Designing a minibinder against a Streptomyces acetyltransferase

The target is an acetyltransferase from Streptomyces, possibly a single domain of the full protein. The binding site centres on an exposed strand near its N terminus, flanked by a largely hydrophobic helix face on one side and by loops and strands bearing charged and aromatic residues on the other.

The target sequence is: MVGHIAVNSPQPEEEVARLWRETSGDDDSHIGVLARLFVAREARKASVGKLLMEAATAFARERHLRLVLEVLTKDAAAIRLYERLGWQRIGEAVHTFGGKQVDAVCFVAPA

The starting binder, 71 residues long, is: MLLKDEIKDGYRVIEIQVGNDFYVFVLKPDVKPDLAYYYLEAVRKLPGIIVLDDKEYEKLFAKYLKEALNQ

Predicted structure:
């Protein structure tokens, strides 16, 4: 396996879905959380990331879902990529994992 | 439920829906597509939000894949 992605139903711990509901008035049945994104290091120069994003976007369009995601604030390359793709920042989130604070940026897909 | 299994850009792309959740796996074309169901079991145990670096992610995924293969 060289990559995977998911579109999940919103979960209570996922701040990005809450932020989008408050902004848009959408309910959870129209929100998809883009999650579990991974591309293997040996495949990062290949089209694998594009294939994953295209599949997720096509699924969301067919089901009338607005996509949202959270990305680590320290991941400057991913943030620049999402911004180049027209994703918009809608806020920030803080998580605790293994006793450590993890900061994330929240994005929504272009309309 | 298997939604799609096709070759794109030299990769096998497998799309699986579980309830309202949608998963995509990109495999090298020589990998058996049935392995995607074991990958699905492993991935569903991972945190939805990426809070792990690549090394921690790979260790946790390998653990869950081994558990899925041993069932």
């Amino acid at each position: 396996m060289v990559g995977h992605i998911a579109v999940n139903s919103p979960q209570p711990e996922e701040e990005v879905a809450r932020l989008w509901r408050e902004t848009s008035g959408d309910d959870d049945s129209h929100i998809g959380v883009l999650a579990r994104l991974f591309v293997a290091r040996e495949a990062r120069k290949a089209s694998v990331g594009k294939l994953l994003m295209e599949a997720a976007t096509a699924f969301a369009r067919e089901r009338h879902l607005r996509l949202v995601l959270e990305v680590l604030t320290k991941d400057a390359a991913a943030i620049r990529l999402y911004e180049r793709l027209g994703w918009q920042r809608i806020g920030e989130a803080v998580h605790t994992f293994g006793g450590k604070q993890v900061d994330a940026v929240c994005f929504v897909a272009p309309a | 439920m298997l939604l799609k299994d096709e070759i794109k850009d030299g990769y096998r792309v497998i799309e699986i829906q579980v309830g309202n959740d949608f998963y995509v796996f990109v495999l090298k074309p020589d990998v058996k597509p049935d392995l995607a169901y074991y990958y699905l079991e492993a991935v569903r145990k991972l945190p939805g939000i990426i809070v792990l670096d690549d090394k921690e992610y790979e260790k946790l995924f390998a653990k869950y894949l081994k558990e899925a293969l041993n069932q």

The binder's third strand pairs with the target's, using F22, V24 and V26 to make backbone hydrogen bonds to target V7, I5, G3 and V2. Each candidate mutates the incumbent, the best binder so far, and is compared with it. All structures and outcomes here come from computational prediction, and none has been tested by experiment.

What do K28->I and R44->W do to the starting binder? They are predicted to destabilize the complex. Loop residue K28 rests against target V2, which isoleucine only grazes, while position 44 in the first helix stays marginal to target R36. Binder L52 also leaves target F97. The lost packing may explain the drop.

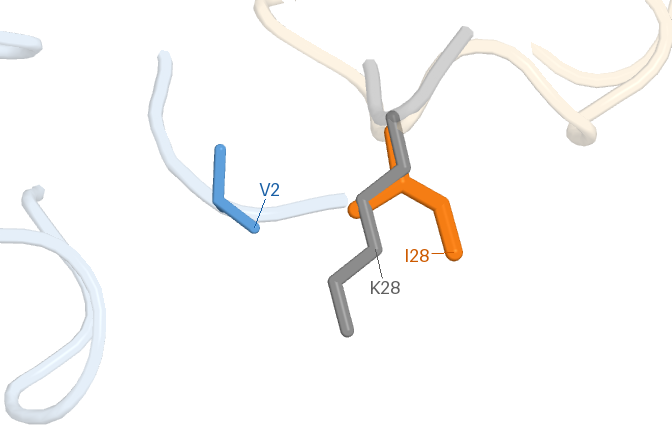
K28->I beside target V2, with the old side chain gray, the new one orange and target residues blue. These views use one predicted model apiece and draw its polar contacts as dashes; the text counts only contacts that most of the models share.

How do D9->H, Y11->Q and F22->M fare? The candidate scores level with the incumbent, which stays. Loop residue 9 gives up its hydrogen bond to target S47, and glutamine on the second strand loses tyrosine's packing against target V2, A46 and V48. M22 keeps the strand pairing and still covers target F59. New packing by binder L3 and F61 may offset the losses.

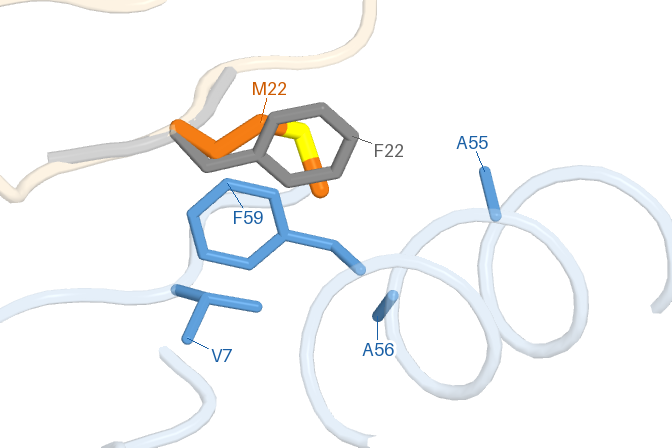
F22->M with target V7, A55, A56 and F59.

What follows from V26->L and P47->L? Predicted binding is essentially unchanged. L26 retains the backbone bonds and trades side-chain contact with target V2 for target L51, so this hydrophobic patch seems to accept a larger residue. Loop position 47 only skims the target before and after.

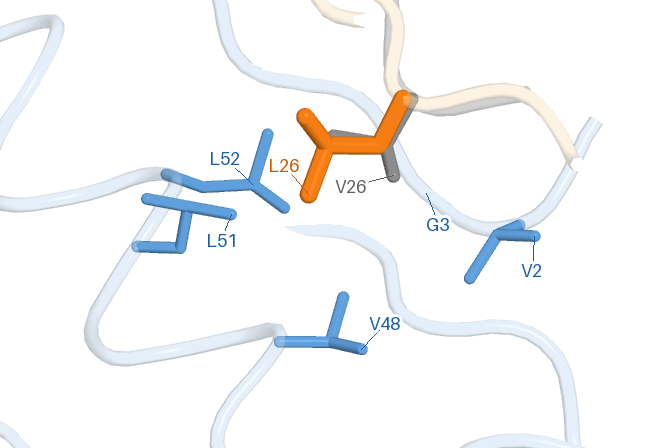
V26->L with target V2, G3, V48, L51 and L52.

Do L27->F and Y39->F change the picture? The prediction shows no real difference. Both positions, on the third strand and first helix, continue to lie against target M1. Its flexible, nonpolar side chain appears content with either set of neighbours.

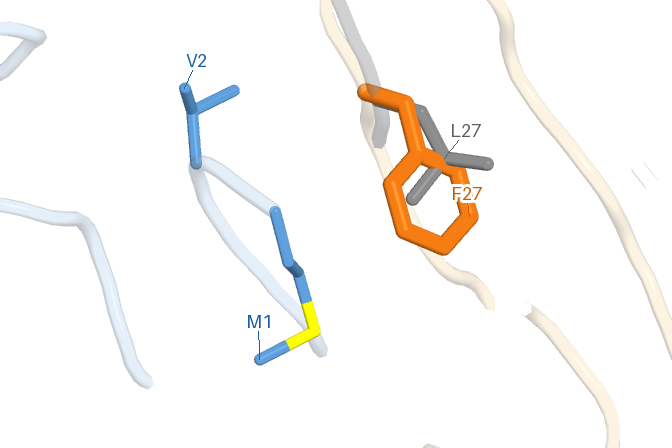
L27->F near target M1 and V2.

Where do L3->G and I49->T leave the design? It ties with the incumbent in silico. L3, on the first strand, has little contact to lose. In the loop between the binder's helices, the smaller threonine loosens I49's hold on target E70 and H95, while binder I50 replaces V51 against target F97. This loop seems able to rearrange.

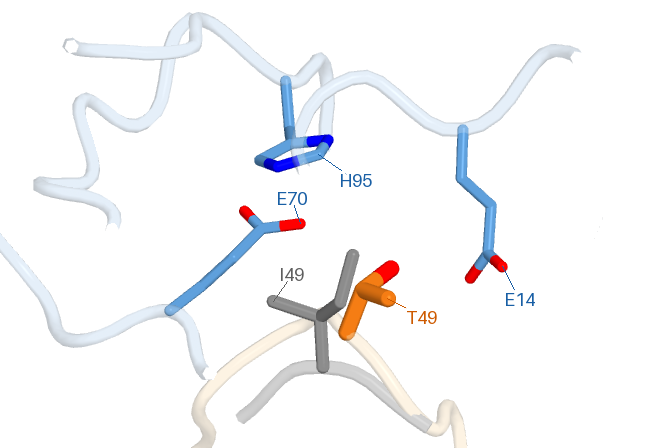
I49->T with target E14, E70 and H95.

What about Y23->F, F25->L and I49->E? Again the two designs score about alike. On the pairing strand, F23 keeps target A6 but lacks the hydroxyl that bonds to target N8, and L25 only brushes target M1 and H4. E49 leaves target E70 and H95. Fresh contacts, including binder V13 on target L51, may compensate.

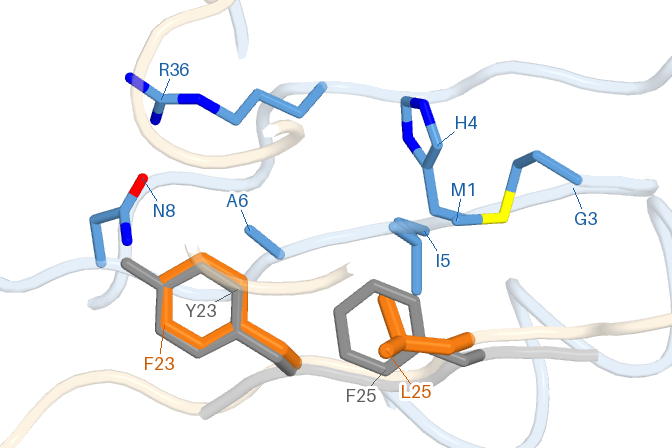
Y23->F and F25->L with target M1, H4, A6, N8 and R36.

How does the complex respond to V26->N and D54->K? Its predicted stability hardly moves. N26 preserves the backbone bonds and still lies against target V48 and L52, despite being polar. Reversing the charge at 54, in the second helix, removes a salt bridge to target R44, which suggests that this bridge is dispensable here.

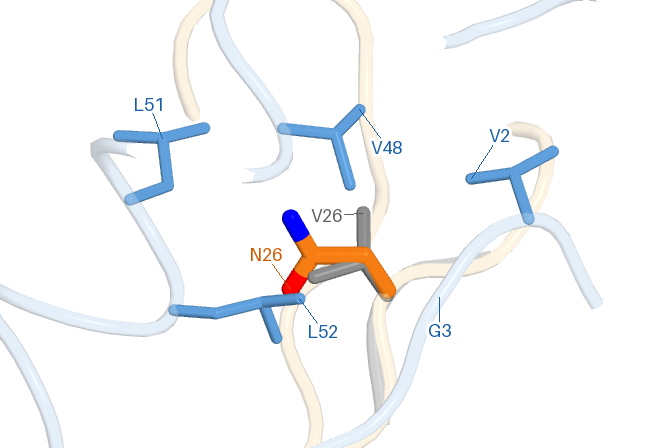
V26->N with target V2, G3, V48, L51 and L52.

What happens with G48->D, V51->A and L52->S, all in the loop between the helices? The candidate comes out even. D48 exchanges glycine's backbone bond to target R36 for a salt bridge, but sits near the like-charged target E14. A51 still touches target F97, whereas S52 lets go of it. Gains and losses plausibly cancel.

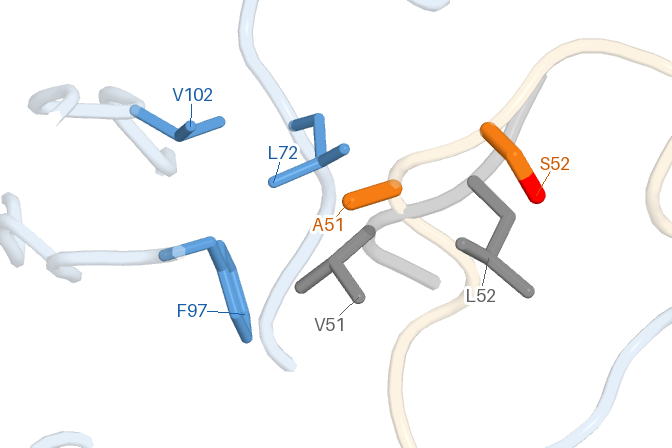
V51->A and L52->S with target L72, F97 and V102.

What is the effect of F22->R with E58->D? Predicted binding is stronger, and this candidate becomes the incumbent. R22 keeps the strand pairing and contact with target F59, and adds a salt bridge to target E62, though it approaches the positive target R63. The shorter D58, in the second helix, loses the salt bridge to target R41. The new bridge may help, but neither mutation is tested alone.

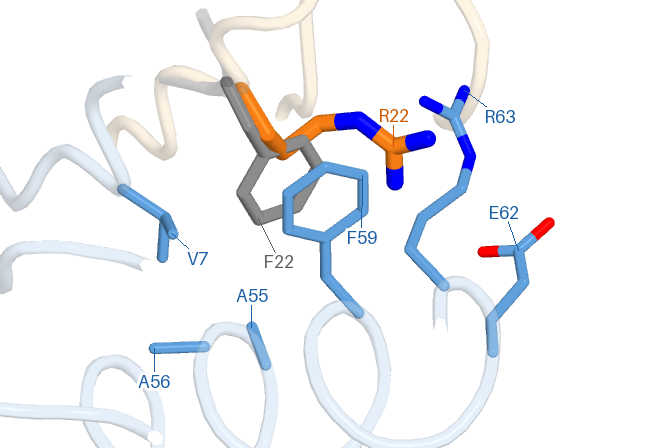
F22->R with target V7, F59, E62 and R63.

How do R22->F, V31->E and G48->N compare with that design? They outperform it in silico and are carried forward, along with D58. F22 gives up the bridge to target E62 but packs against target V7 again, and binder Q17 regains its hydrogen bond to target R63. In a loop where valine makes no lasting contact, E31 bonds to the backbone of target M1. N48 loses the backbone bond to target R36. Restored packing and the new polar anchor are both plausible contributors.

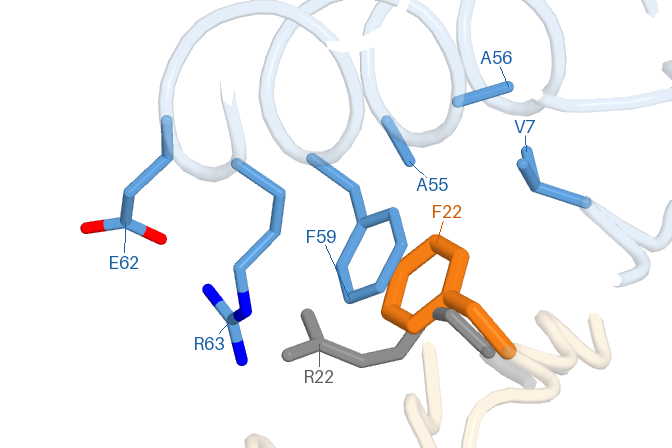
R22->F with target V7, F59, E62 and R63.

What do F22->D and F25->W bring? The candidate scores far below the incumbent. D22 maintains the backbone pairing but loses side-chain packing with target V7 and puts a short, charged group beside target F59. W25 touches target M1 and H4 as phenylalanine does. An acid in a hydrophobic spot is a likely cost, although tryptophan's bulk could also matter.

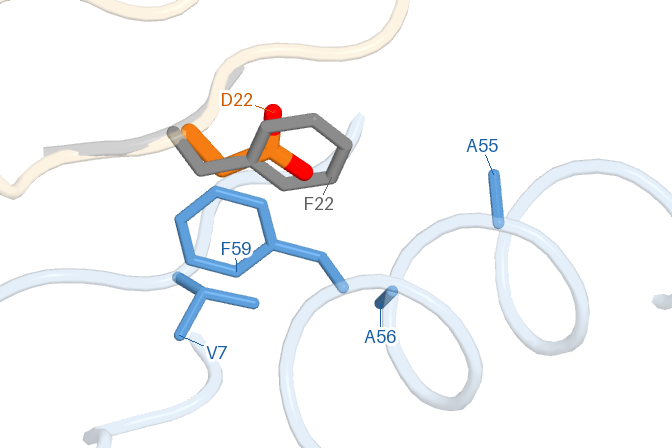
F22->D with target V7, A55, A56 and F59.

How do N20->D, F22->Y and F25->R perform? Predicted binding is much weaker. Loop position 20 stays peripheral, and Y22 actually adds packing and a hydrogen bond at target A55. R25, however, loses target H4 and brings a charge next to target M1. That may be the liability, but extra contacts do not prove tyrosine harmless.

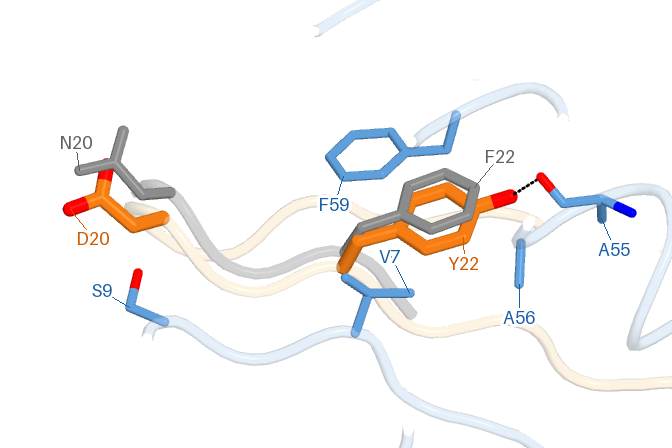
F22->Y and N20->D with target V7, S9, A55 and F59.

What comes of E31->V, L52->I and D58->E? Together they are predicted to destabilize the complex severely. V31 cannot make glutamate's hydrogen bond to target M1, the β-branched I52 loses target F97, and E58 does not recover its earlier salt bridge. Since an earlier candidate tolerates serine at 52, suspicion falls on losing E31, though this is not isolated.

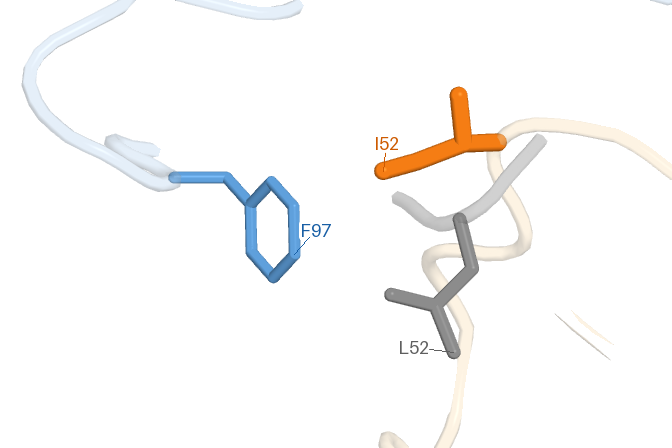
L52->I near target F97.

Where do F22->L and P47->S land? They come out behind in the prediction. L22 keeps the same target partners, V7 and F59, with a smaller, nonaromatic surface. S47 loses proline's backbone bond to target R36, and binder V43 also slips off that arginine. A looser loop or a poorer fit at 22 could be responsible.

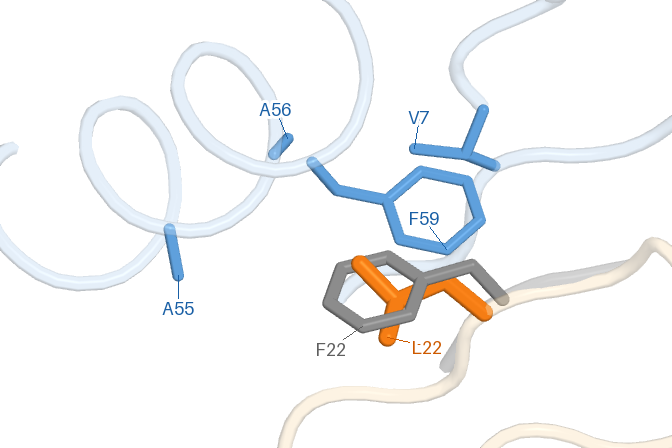
F22->L with target V7, A55, A56 and F59.

What does the model make of K8->W, V13->M and F22->H? This candidate underperforms in silico. On the first two strands, W8 adds contact with target S47 and M13 with target L51. Yet the more polar H22 loses packing on target V7, and binder D9 and Q17 lose their hydrogen bonds to target S47 and R63. The added bulk may displace existing contacts.

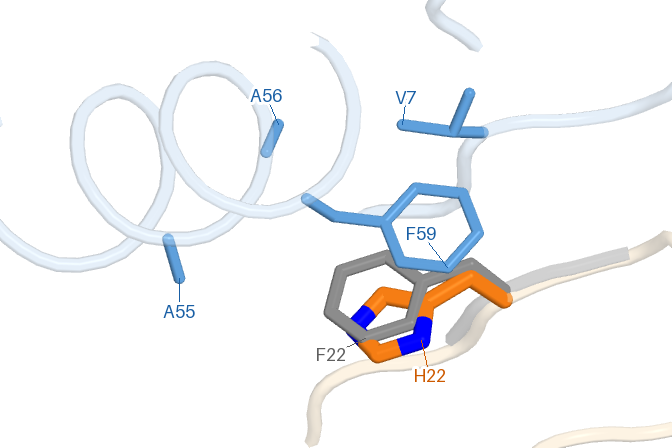
F22->H with target V7, A55, A56 and F59.

How does F22->R fare alongside P47->T and E56->L? Predicted binding is weaker. R22 again sits near target R63, this time without the bridge to target E62. T47 loses the bond to target R36, and L56, in the second helix, cannot keep glutamate's salt bridge to target K100. Arginine's value at 22 therefore seems to depend on its context.

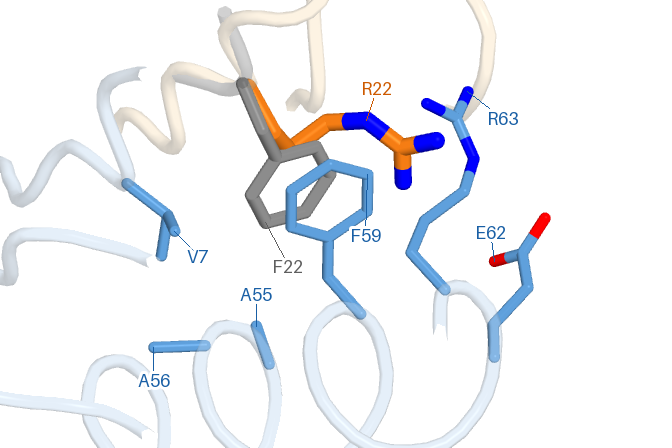
F22->R with target V7, F59, E62 and R63.

What results from D21->N, F22->L and F61->V? The candidate falls far behind in the prediction. On the pairing strand, N21 keeps its contacts with target N8 and S9, and L22 with target V7 and F59. The small V61, in the second helix, no longer reaches target M1. That gap may explain why the drop exceeds that of the other L22 candidate, though the lost charge at 21 could contribute.

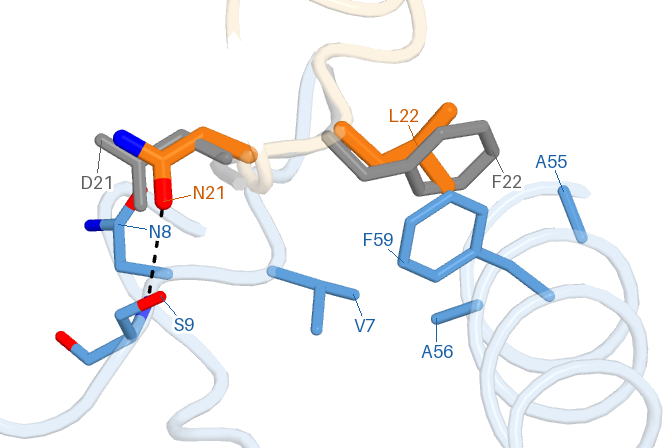
F22->L and D21->N with target V7, N8, S9 and F59.

What do Y39->A and V43->W do in the first helix? They score well below the incumbent, a large loss. A39 still touches target M1, and W43 extends valine's contacts to target I5 and A6. Meanwhile binder D9 loses its bond to target S47, and D54 its bridge to target R41. Tryptophan may wedge the interface out of position, or alanine may leave a cavity.

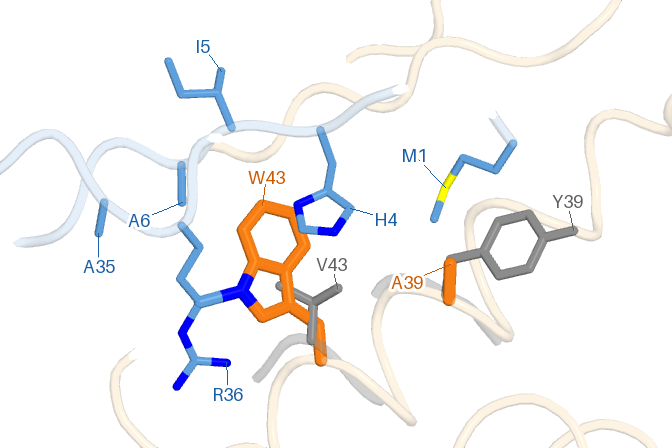
V43->W and Y39->A with target M1, H4, I5, A6 and R36.

How do Y11->E, E15->D and L46->E turn out? Predicted binding weakens sharply. Y11 covers target V2, A46, V48 and L51, a nonpolar patch that glutamate scarcely engages. Position 15, on the same strand, has little contact to lose, and loop residue E46 drops the backbone bond to target R36. Since an earlier candidate tolerates neutral glutamine at 11, charge may matter more than losing the ring.

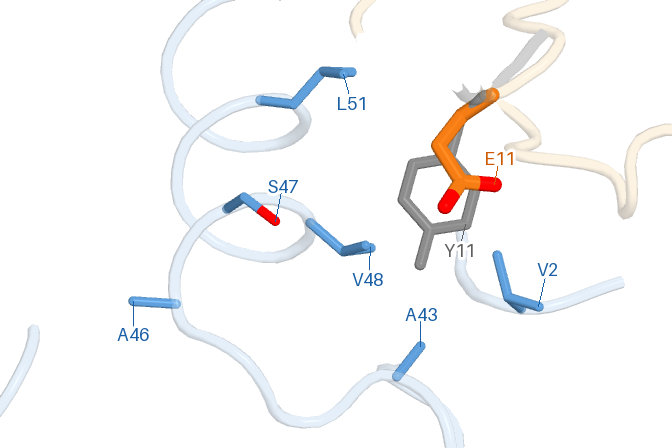
Y11->E with target V2, A46, V48 and L51.

The best design overall comes from the R22->F, V31->E and G48->N candidate. It differs from the start by V31->E, G48->N and E58->D, scores far above it, and has a confidently predicted interface.

Its sequence is: MLLKDEIKDGYRVIEIQVGNDFYVFVLKPDEKPDLAYYYLEAVRKLPNIIVLDDKEYDKLFAKYLKEALNQ

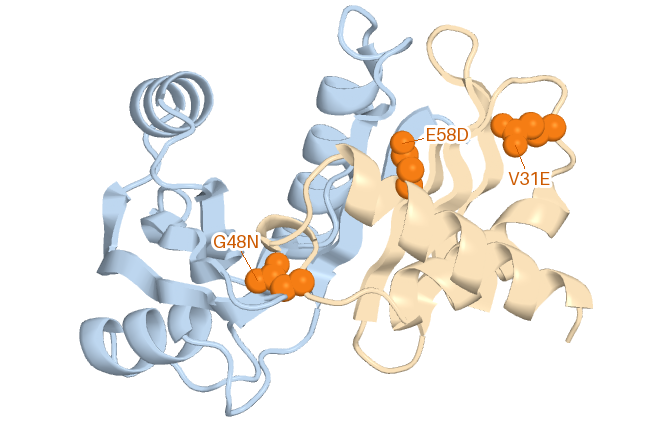
The final complex, with the target pale blue, the binder pale orange and side chains that differ from the start as orange spheres.

The predictions favor a binder that pairs its strand with target V2 through V7 and covers the neighbouring hydrophobic surfaces. They favor F22 against target V7 and F59, V24 against target I5, L52 and A55, and Y11 over the patch around target V48. Methionine at 22 is tolerated and arginine gives mixed results, while position 26 accepts leucine or asparagine. Around target M1, the favored arrangement combines nonpolar packing from F25, Y39 and F61 with a hydrogen bond from E31. At the edges, the best design holds target R36 through the backbone of L46 and P47, and places acidic D54 and E56 opposite target R41, R44 and K100.

The predictions disfavor candidates with acids at 11 or 22, arginine or tryptophan at 25, tryptophan at 43, or small residues at 39 or 61. Each of these appears alongside other mutations, so they are cautions rather than isolated effects. Extra contacts alone do not ensure stronger predicted binding.